The surface that the binder covers on this target, a DUF2267 domain-containing protein from Bradymonadales, is built mostly from helices. They present aliphatic and aromatic side chains, with charged residues and short loops alongside. The binder is a minibinder of 65 residues in three helices.

Target sequence: MTITGMSNLDRAVNTLNIWLSDLEARLGWDERPRTYRALEATLCTLRDHLTPEQGAHLSAQLPLIVRGAYYRGWSPANTPVKDRNLDAFLDHVRQGLEEGPGKEKVDPLRVTRAVFGLLNERISSGEVARVRGELHSSIDAIWPERGEQGGEYFH

Starting binder sequence: HEDEDDEEEERRRRRRRRRHFGSGDRAFIRKVLLKQLESIKNDGMPTKEGDPLYFFLQILLKKLQ

Backbone model:
């Protein structure tokens, strides 16, 4: 028998673990704290490239603990960031990745694409389309397509 | 010999099974929740004391001690 709080706790933790396992598979990683940092860094960066209203709309589809990561350290007065292009996005992701112990030497583009692929699978296609339409075109350009296994970009 | 793909696949299956509620997961989740709660307290988050996310995170932290 579970009490309501215990059942909700188990569900929230399980959902986070599902998201982290999916991201680990995309990145070829097997270290949960490293994977969480990558998810958090990319979501915080994505949040800062949206207006507060746009960001709230996206957050409604995030599982509870993932939503907490998404909002960590948010400065609404500085949102959206002034420099909205891909280089600024990736620089911000890199900074978040480097906050962890051992200073991760990871390609922020690869991390970003992996998290965007995770969003393709975990939030509605309509919300993904909305977020992509709200981002600078250079960021949208690197967003992987849903089912990309069969959708090659280049030869 | 079996190639590395078989060993890698077995290692992945073992990791998936251990992710359910192992002791390592508990310590990791506790660190995550502490970090999020500290951010809420320090940064003027859109999630406030009255917000369900804030209260839910506090409850989760107590349960994971």
């Amino acid at each position: 028998m579970t009490i309501t709080g215990m059942s909700n706790l188990d569900r929230a933790v399980n959902t986070l673990n599902i998201w982290l396992s999916d991201l680990e598979a995309r990145l070829g990683w097997d270290e949960r704290p490293r994977t969480y940092r990558a998810l958090e860094a990319t979501l915080c960066t994505l949040r800062d490239h949206l207006t507060p209203e746009q960001g709230a709309h996206l957050s409604a589809q995030l599982p509870l603990i993932v939503r907490g990561a998404y909002y960590r350290g948010w400065s609404p007065a500085n949102t959206p960031v002034k420099d909205r292009n891909l280089d600024a996005f990736l620089d911000h992701v890199r900074q978040g990745l480097e906050e962890g112990p051992g200073k991760e030497k990871v390609d922020p583009l690869r991390v970003t694409r992996a998290v965007f692929g995770l969003l393709n699978e975990r939030i509605s296609s309509g919300e993904v389309a909305r977020v992509r339409g709200e981002l600078h075109s250079s960021i949208d350009a690197i967003w992987p397509e849903r089912g990309e296994q069969g959708g090659e970009y280049f030869h | 010999h079996e190639d590395e793909d078989d060993e890698e696949e077995e290692r992945r299956r073992r990791r998936r099974r251990r992710r359910h509620f192992g002791s390592g997961d508990r310590a990791f989740i506790r660190k995550v929740l502490l970090k999020q709660l500290e951010s809420i307290k320090n940064d003027g988050m859109p999630t406030k004391e009255g917000d369900p996310l804030y209260f839910f995170l506090q409850i989760l932290l107590k349960k994971l001690q």

All structures and effects on binding described here are computed predictions, not laboratory measurements. Each trial makes one or more replacements in the incumbent, the best design so far, and is judged against it.

Trial 1 combines F21->P and D43->Q in the binder's second helix, where F21 rests on target V13 and D43 on target G73. The modelled interface improves greatly, and the variant becomes the incumbent. P21 has no steady partner, while Q43 hydrogen bonds to the backbone of target G73. The binder shifts, gaining contacts with target L16 and P76 and losing the salt bridge from its K35 to target E40. Glutamine can donate a hydrogen bond where aspartate cannot, which may help, but its effect cannot be separated from the proline's.

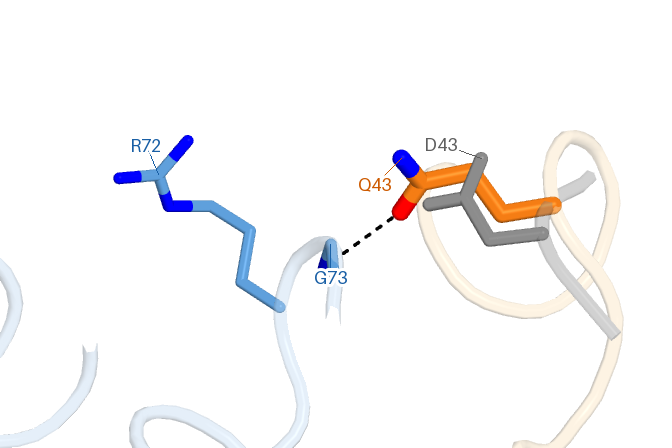
D43->Q beside target R72 and G73, with the old side chain in gray, the new one in orange and target residues in blue. These views use one predicted model apiece and draw its polar contacts as dashes; a bond that most other predictions lack is treated as absent in the text.

Trial 2 makes V32->I in the second helix and F56->E in the third. The valine lies against target Y36, the phenylalanine against target L64. The pair is predicted to be beneficial and is carried forward. Both new residues keep those partners, but the binder moves again, and its S39 and Q43 gain hydrogen bonds to the backbone of target G73 and W74, respectively. A better fit along this loop may explain the gain, and either replacement could be responsible.

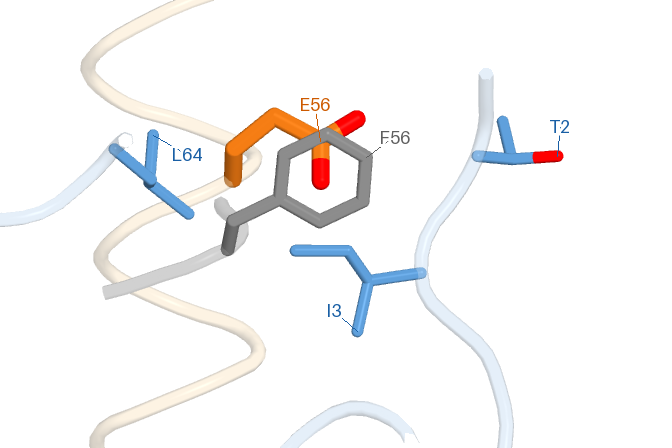
F56->E with target T2, I3 and L64.

In trial 3, K63->E reverses a charge near the end of the third helix, where the lysine touches target G5 and L9. The modelled interface improves, giving a new incumbent. E63 still lies against target L9 and also hydrogen bonds to its backbone. That bond may contribute, or this site near the start of a target helix may simply suit an acid better than a lysine.

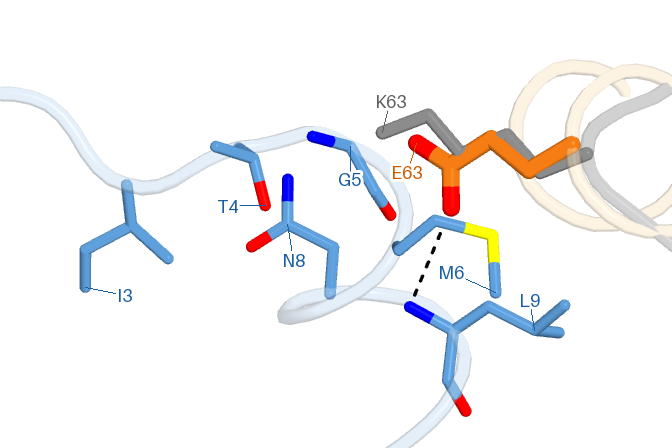
K63->E among target I3, T4, G5, M6, N8 and L9.

Trial 4 turns to the first helix with R15->Y and R16->A, replacing arginines that have no lasting contact with the target. The predicted effect is neutral, and the incumbent stays. The new residues find no steady partner either, which probably explains the indifference.

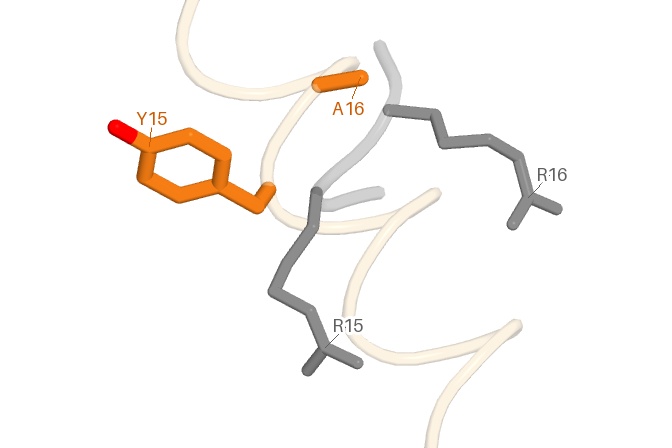
R15->Y and R16->A, with the old binder laid onto the new pose and no target residue close enough to draw.

Trial 5 makes E7->K and R14->K in the same helix. Binder E7 has no steady partner, whereas R14 leans on target E31. The modelled interface is essentially unchanged, and neither replacement is kept. Neither lysine engages the target, suggesting that the contact with E31 is dispensable.

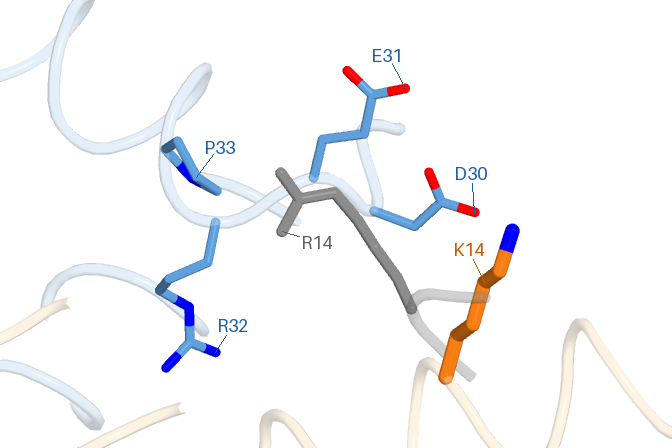
R14->K near target D30, E31, R32 and P33.

Trial 6, E8->R, reverses the charge of another first-helix residue that has no regular contact with the target. It is predicted to be neutral and is not adopted. The arginine is equally unengaged, so charge here appears to matter little.

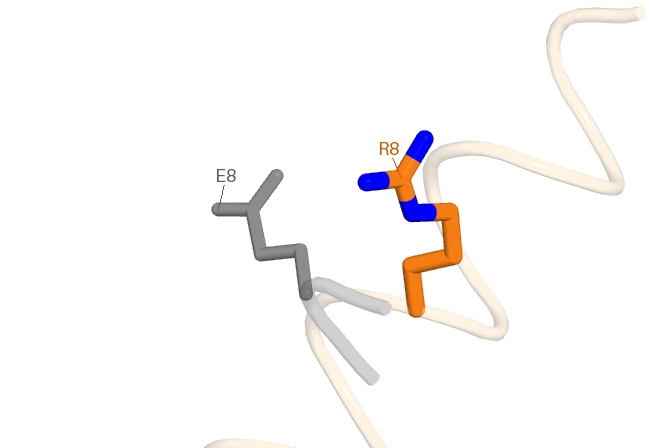
E8->R, with the old binder superimposed on the new pose and no target residue near enough to show.

Trial 7 pairs I32->L with L60->V. Binder I32 sits on target Y36, and L60, in the third helix, nestles among target N8, L9, A12, L64 and I65. The modelled interface deteriorates, so the incumbent stands. L32 still meets Y36, but V60 no longer reaches target L64 or I65, and binder P46 loses target W74 and P76. New salt bridges from binder D51 and E56 to target R67 do not compensate. The shorter valine plausibly underfills a hydrophobic site, although the altered branching at position 32 may share the blame.

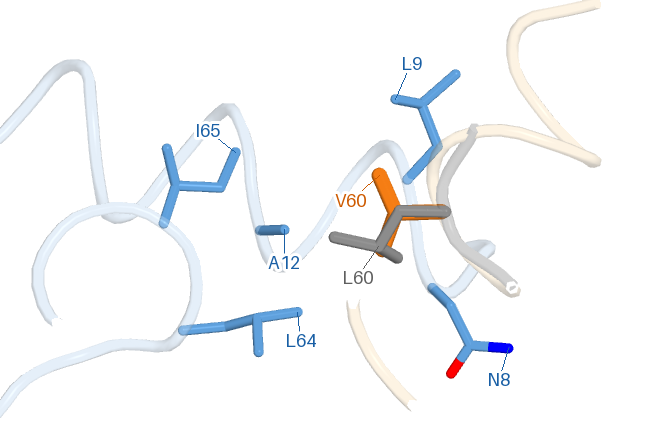
L60->V among target N8, L9, A12, L64 and I65.

Trial 8 introduces E49->Q and L57->S in the third helix, where E49 contacts target A56 and L57 contacts target L64. The combination is predicted to be strongly deleterious and is discarded. Each new residue only grazes its partner, and farther away binder F28 loses target L20 and binder L33 loses target I65. Putting a small polar serine in place of leucine on a hydrophobic surface is the likelier cause, but it is not tested alone.

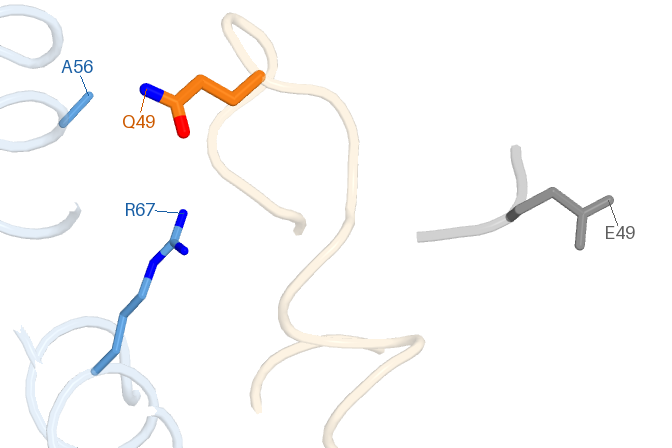
E49->Q near target A56 and R67, with the old binder laid onto the new pose.

Trial 9 joins E7->S, at a position without a steady partner, to E63->D, which shortens the acid bonded to the backbone of target L9. The prediction is neutral, leaving the incumbent in place. S7 stays unengaged, and D63 touches L9 without the hydrogen bond. The gain in trial 3 therefore seems to owe more to the negative charge, or to removal of the lysine, than to that bond.

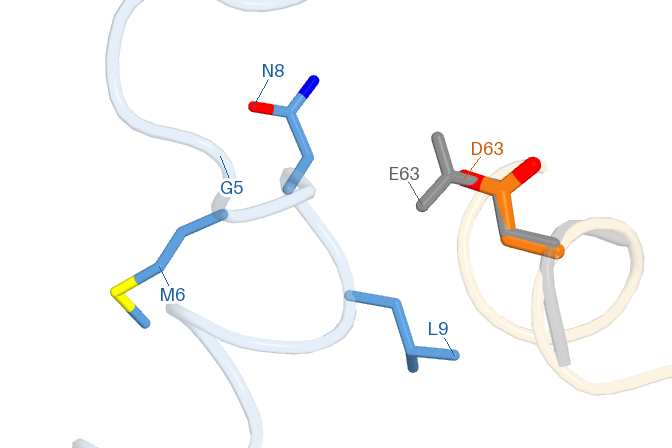
E63->D beside target G5, M6, N8 and L9.

Trial 10 tests F28->W with E56->S. Binder F28, in the second helix, lies among target L20, R32, P33 and Y36, while E56 touches target L64. The modelled interface neither improves nor deteriorates appreciably, and the incumbent is retained. Both new side chains keep the same neighbours, and binder E63 gains a hydrogen bond to target S7. Unless opposing effects cancel, position 28 accepts a larger ring and position 56 does not need its charge.

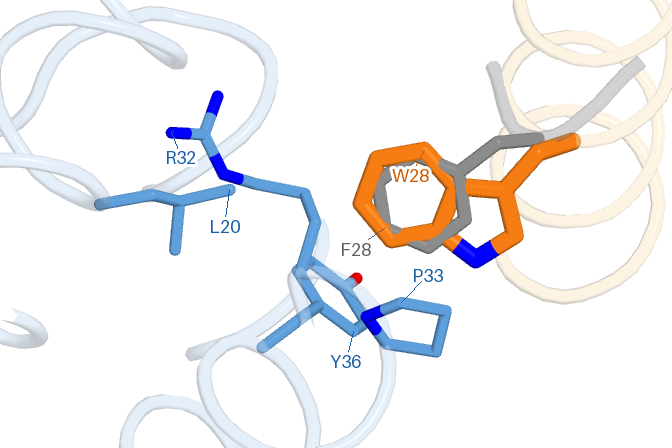
F28->W against target L20, R32, P33 and Y36.

In trial 11, I32->W enlarges the residue resting on target Y36, and G44->V alters a binder loop residue that just brushes target P76. The result is predicted to be severely deleterious, and the variant is dropped. The binder can no longer be placed reliably, so no new contacts can be read. Tryptophan may be too bulky for the site, or valine may resist a turn that glycine permits.

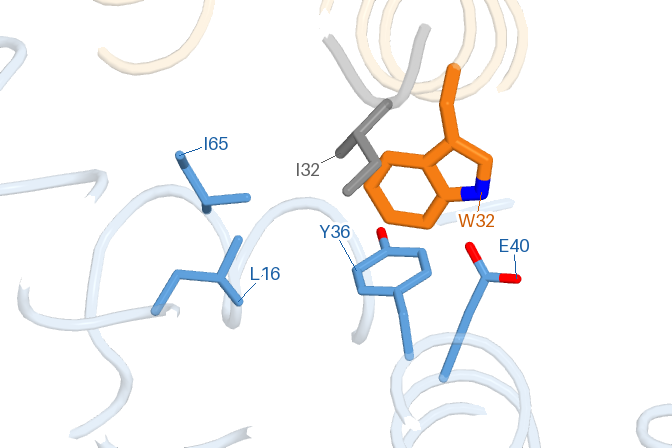
I32->W with target L16, Y36, E40 and I65, the variant being laid onto the earlier design's pose.

Trial 12 makes the single replacement L53->W in the third helix, where the leucine lies across target R67, G68 and Y71. The modelled interface deteriorates sharply, and the leucine stays. W53 reaches the same residues, but the binder is displaced: its F28 loses target L20, and its Q43 loses hydrogen bonds to the backbone of target Y71 and G73. A glycine in a target helix lets a partner approach closely, and the large indole probably props the surfaces apart.

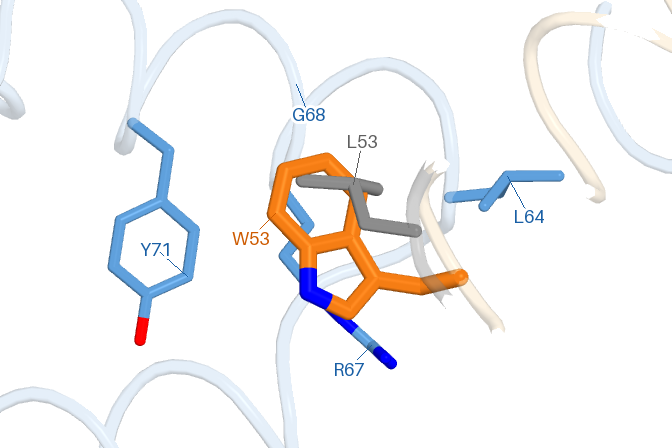
L53->W against target L64, R67, G68 and Y71.

Trial 13 applies E10->K and R14->I to the first helix, where E10 skims target E31 and R14 rests against it. Together they are predicted to be neutral, and neither is carried forward. Neither new residue holds a contact, which again suggests that target E31 contributes little.

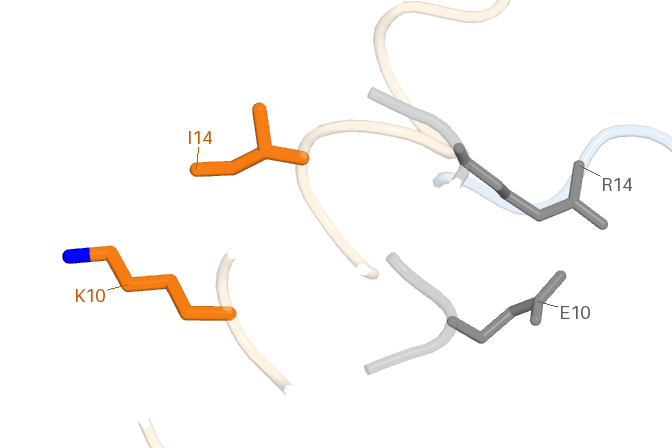
R14->I and E10->K, with the old binder overlaid on the new pose and no target residue within drawing range.

Trial 14 combines L33->D, at a second-helix leucine touching target I65, with L53->M, at the leucine over target R67, G68 and Y71. A large deterioration of the modelled interface follows, and the incumbent holds. The arrangement of the complex is too uncertain to assign contacts. Burying a carboxylate against isoleucine would be costly, which makes D33 the natural suspect, though the methionine is not cleared.

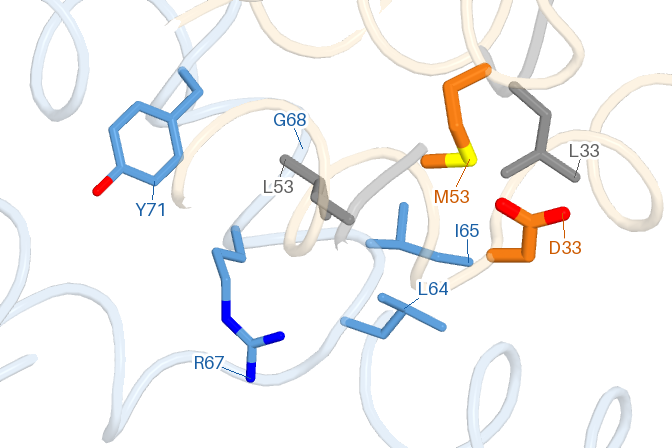
L53->M and L33->D with target L64, I65, R67, G68 and Y71, the variant being laid onto the earlier design's pose.

Trial 15 revisits F28->W, now with M45->L. Binder F28 touches target L20, R32, P33 and Y36, and M45, in the binder's loop, lies on target Y71 and W74. This pair is predicted to be deleterious and is set aside. W28 keeps its neighbours and binder E63 again bonds to target S7, but L45 retains only W74, and binder Q43 loses its bond to target Y71. Since W28 is tolerated in trial 10, suspicion falls on the branched leucine, which may span the aromatic rings less well than flexible methionine.

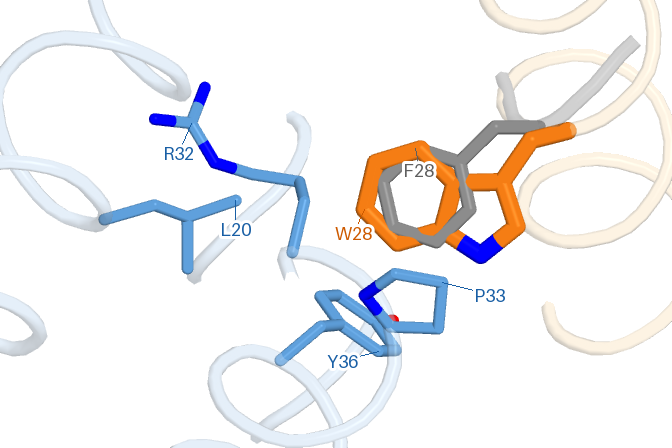
F28->W surrounded by target L20, R32, P33 and Y36.

Trial 16 takes R15->Y alone, at an arginine with no persistent target contact. The replacement is predicted to be neutral, and the incumbent remains. Y15 finds no steady partner. The hydrogen bond from binder Q43 to the backbone of target Y71 disappears here too, so its loss alone is unlikely to explain the earlier setbacks.

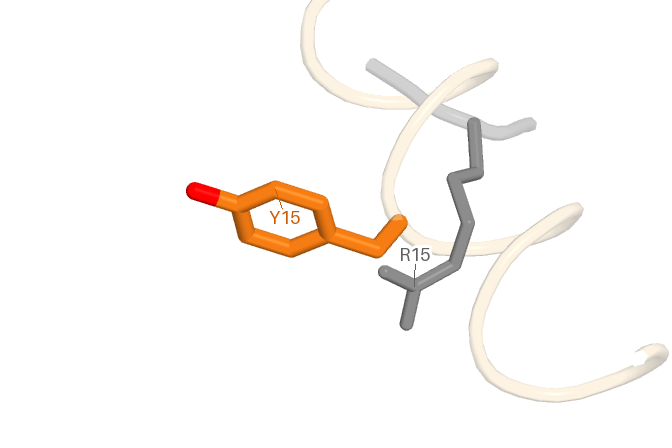
R15->Y, with the old binder laid onto the new pose and no target residue close enough to appear.

In trial 17, L53->G removes the side chain that covers target R67, G68 and Y71. The modelled interface deteriorates, and the replacement is rejected. G53 makes only a glancing contact with target L64. The binder resettles, picking up contacts with target E53, I65 and Y71, while its M45 loses target Y71 and W74 and its P46 loses target P76. Taken with trial 12, this suggests that leucine acts as a spacer of suitable size, with glycine leaving a gap and tryptophan crowding the site.

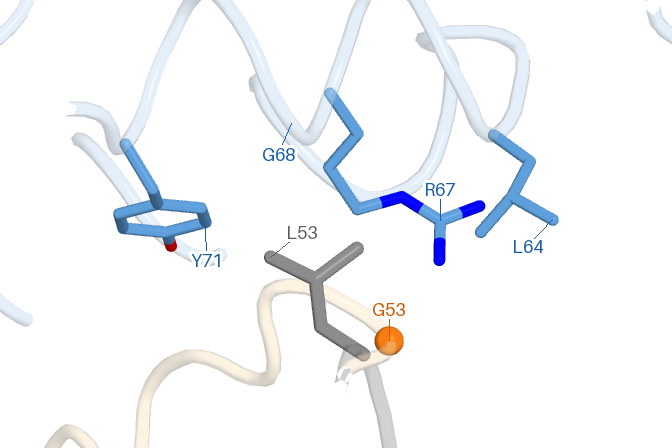
L53->G beside target L64, R67, G68 and Y71.

The best design overall is the incumbent established in trial 3. It carries F21->P, V32->I, D43->Q, F56->E and K63->E, and its modelled interface is confidently predicted and greatly improved over the start.

Final binder sequence: HEDEDDEEEERRRRRRRRRHPGSGDRAFIRKILLKQLESIKNQGMPTKEGDPLYFELQILLKELQ

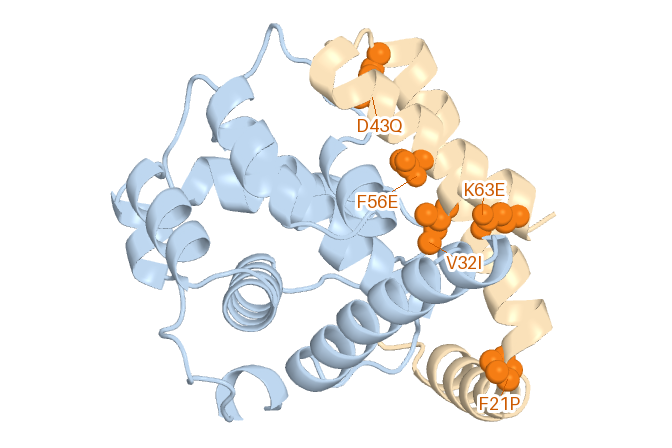
The whole final complex, with the target in pale blue, the binder in pale orange and the side chains that differ from the start as orange spheres.

Against this target, the predictions favor a closely fitted hydrophobic face on the binder's second and third helices. The second supplies an aromatic ring at position 28 for target L20, R32, P33 and Y36, a compact aliphatic residue such as isoleucine at 32 for target Y36, and leucine at 33 for target I65. The third supplies leucines at 53, over target G68 and Y71, at 57, against target L64, and at 60, reaching from target L9 to I65. The evidence is most direct at position 53, since the others change only in pairs.

Around that face, the predictions favor glutamine at binder position 43 to bond with the backbone of target G73 and W74, methionine at 45 across target Y71 and W74, and an acid instead of lysine at 63. Binder Q36 and S39 also make hydrogen bonds, and P46 covers target W74 and P76, but no trial replaces them. The positions sampled in the first helix appear free to vary.

The changes to avoid are those that accompany weaker predicted binding: tryptophan or glycine at binder position 53 and, less certainly, great bulk at 32, polar or charged residues at 33 and 57, a shorter side chain at 60, and branched residues at 44 and 45.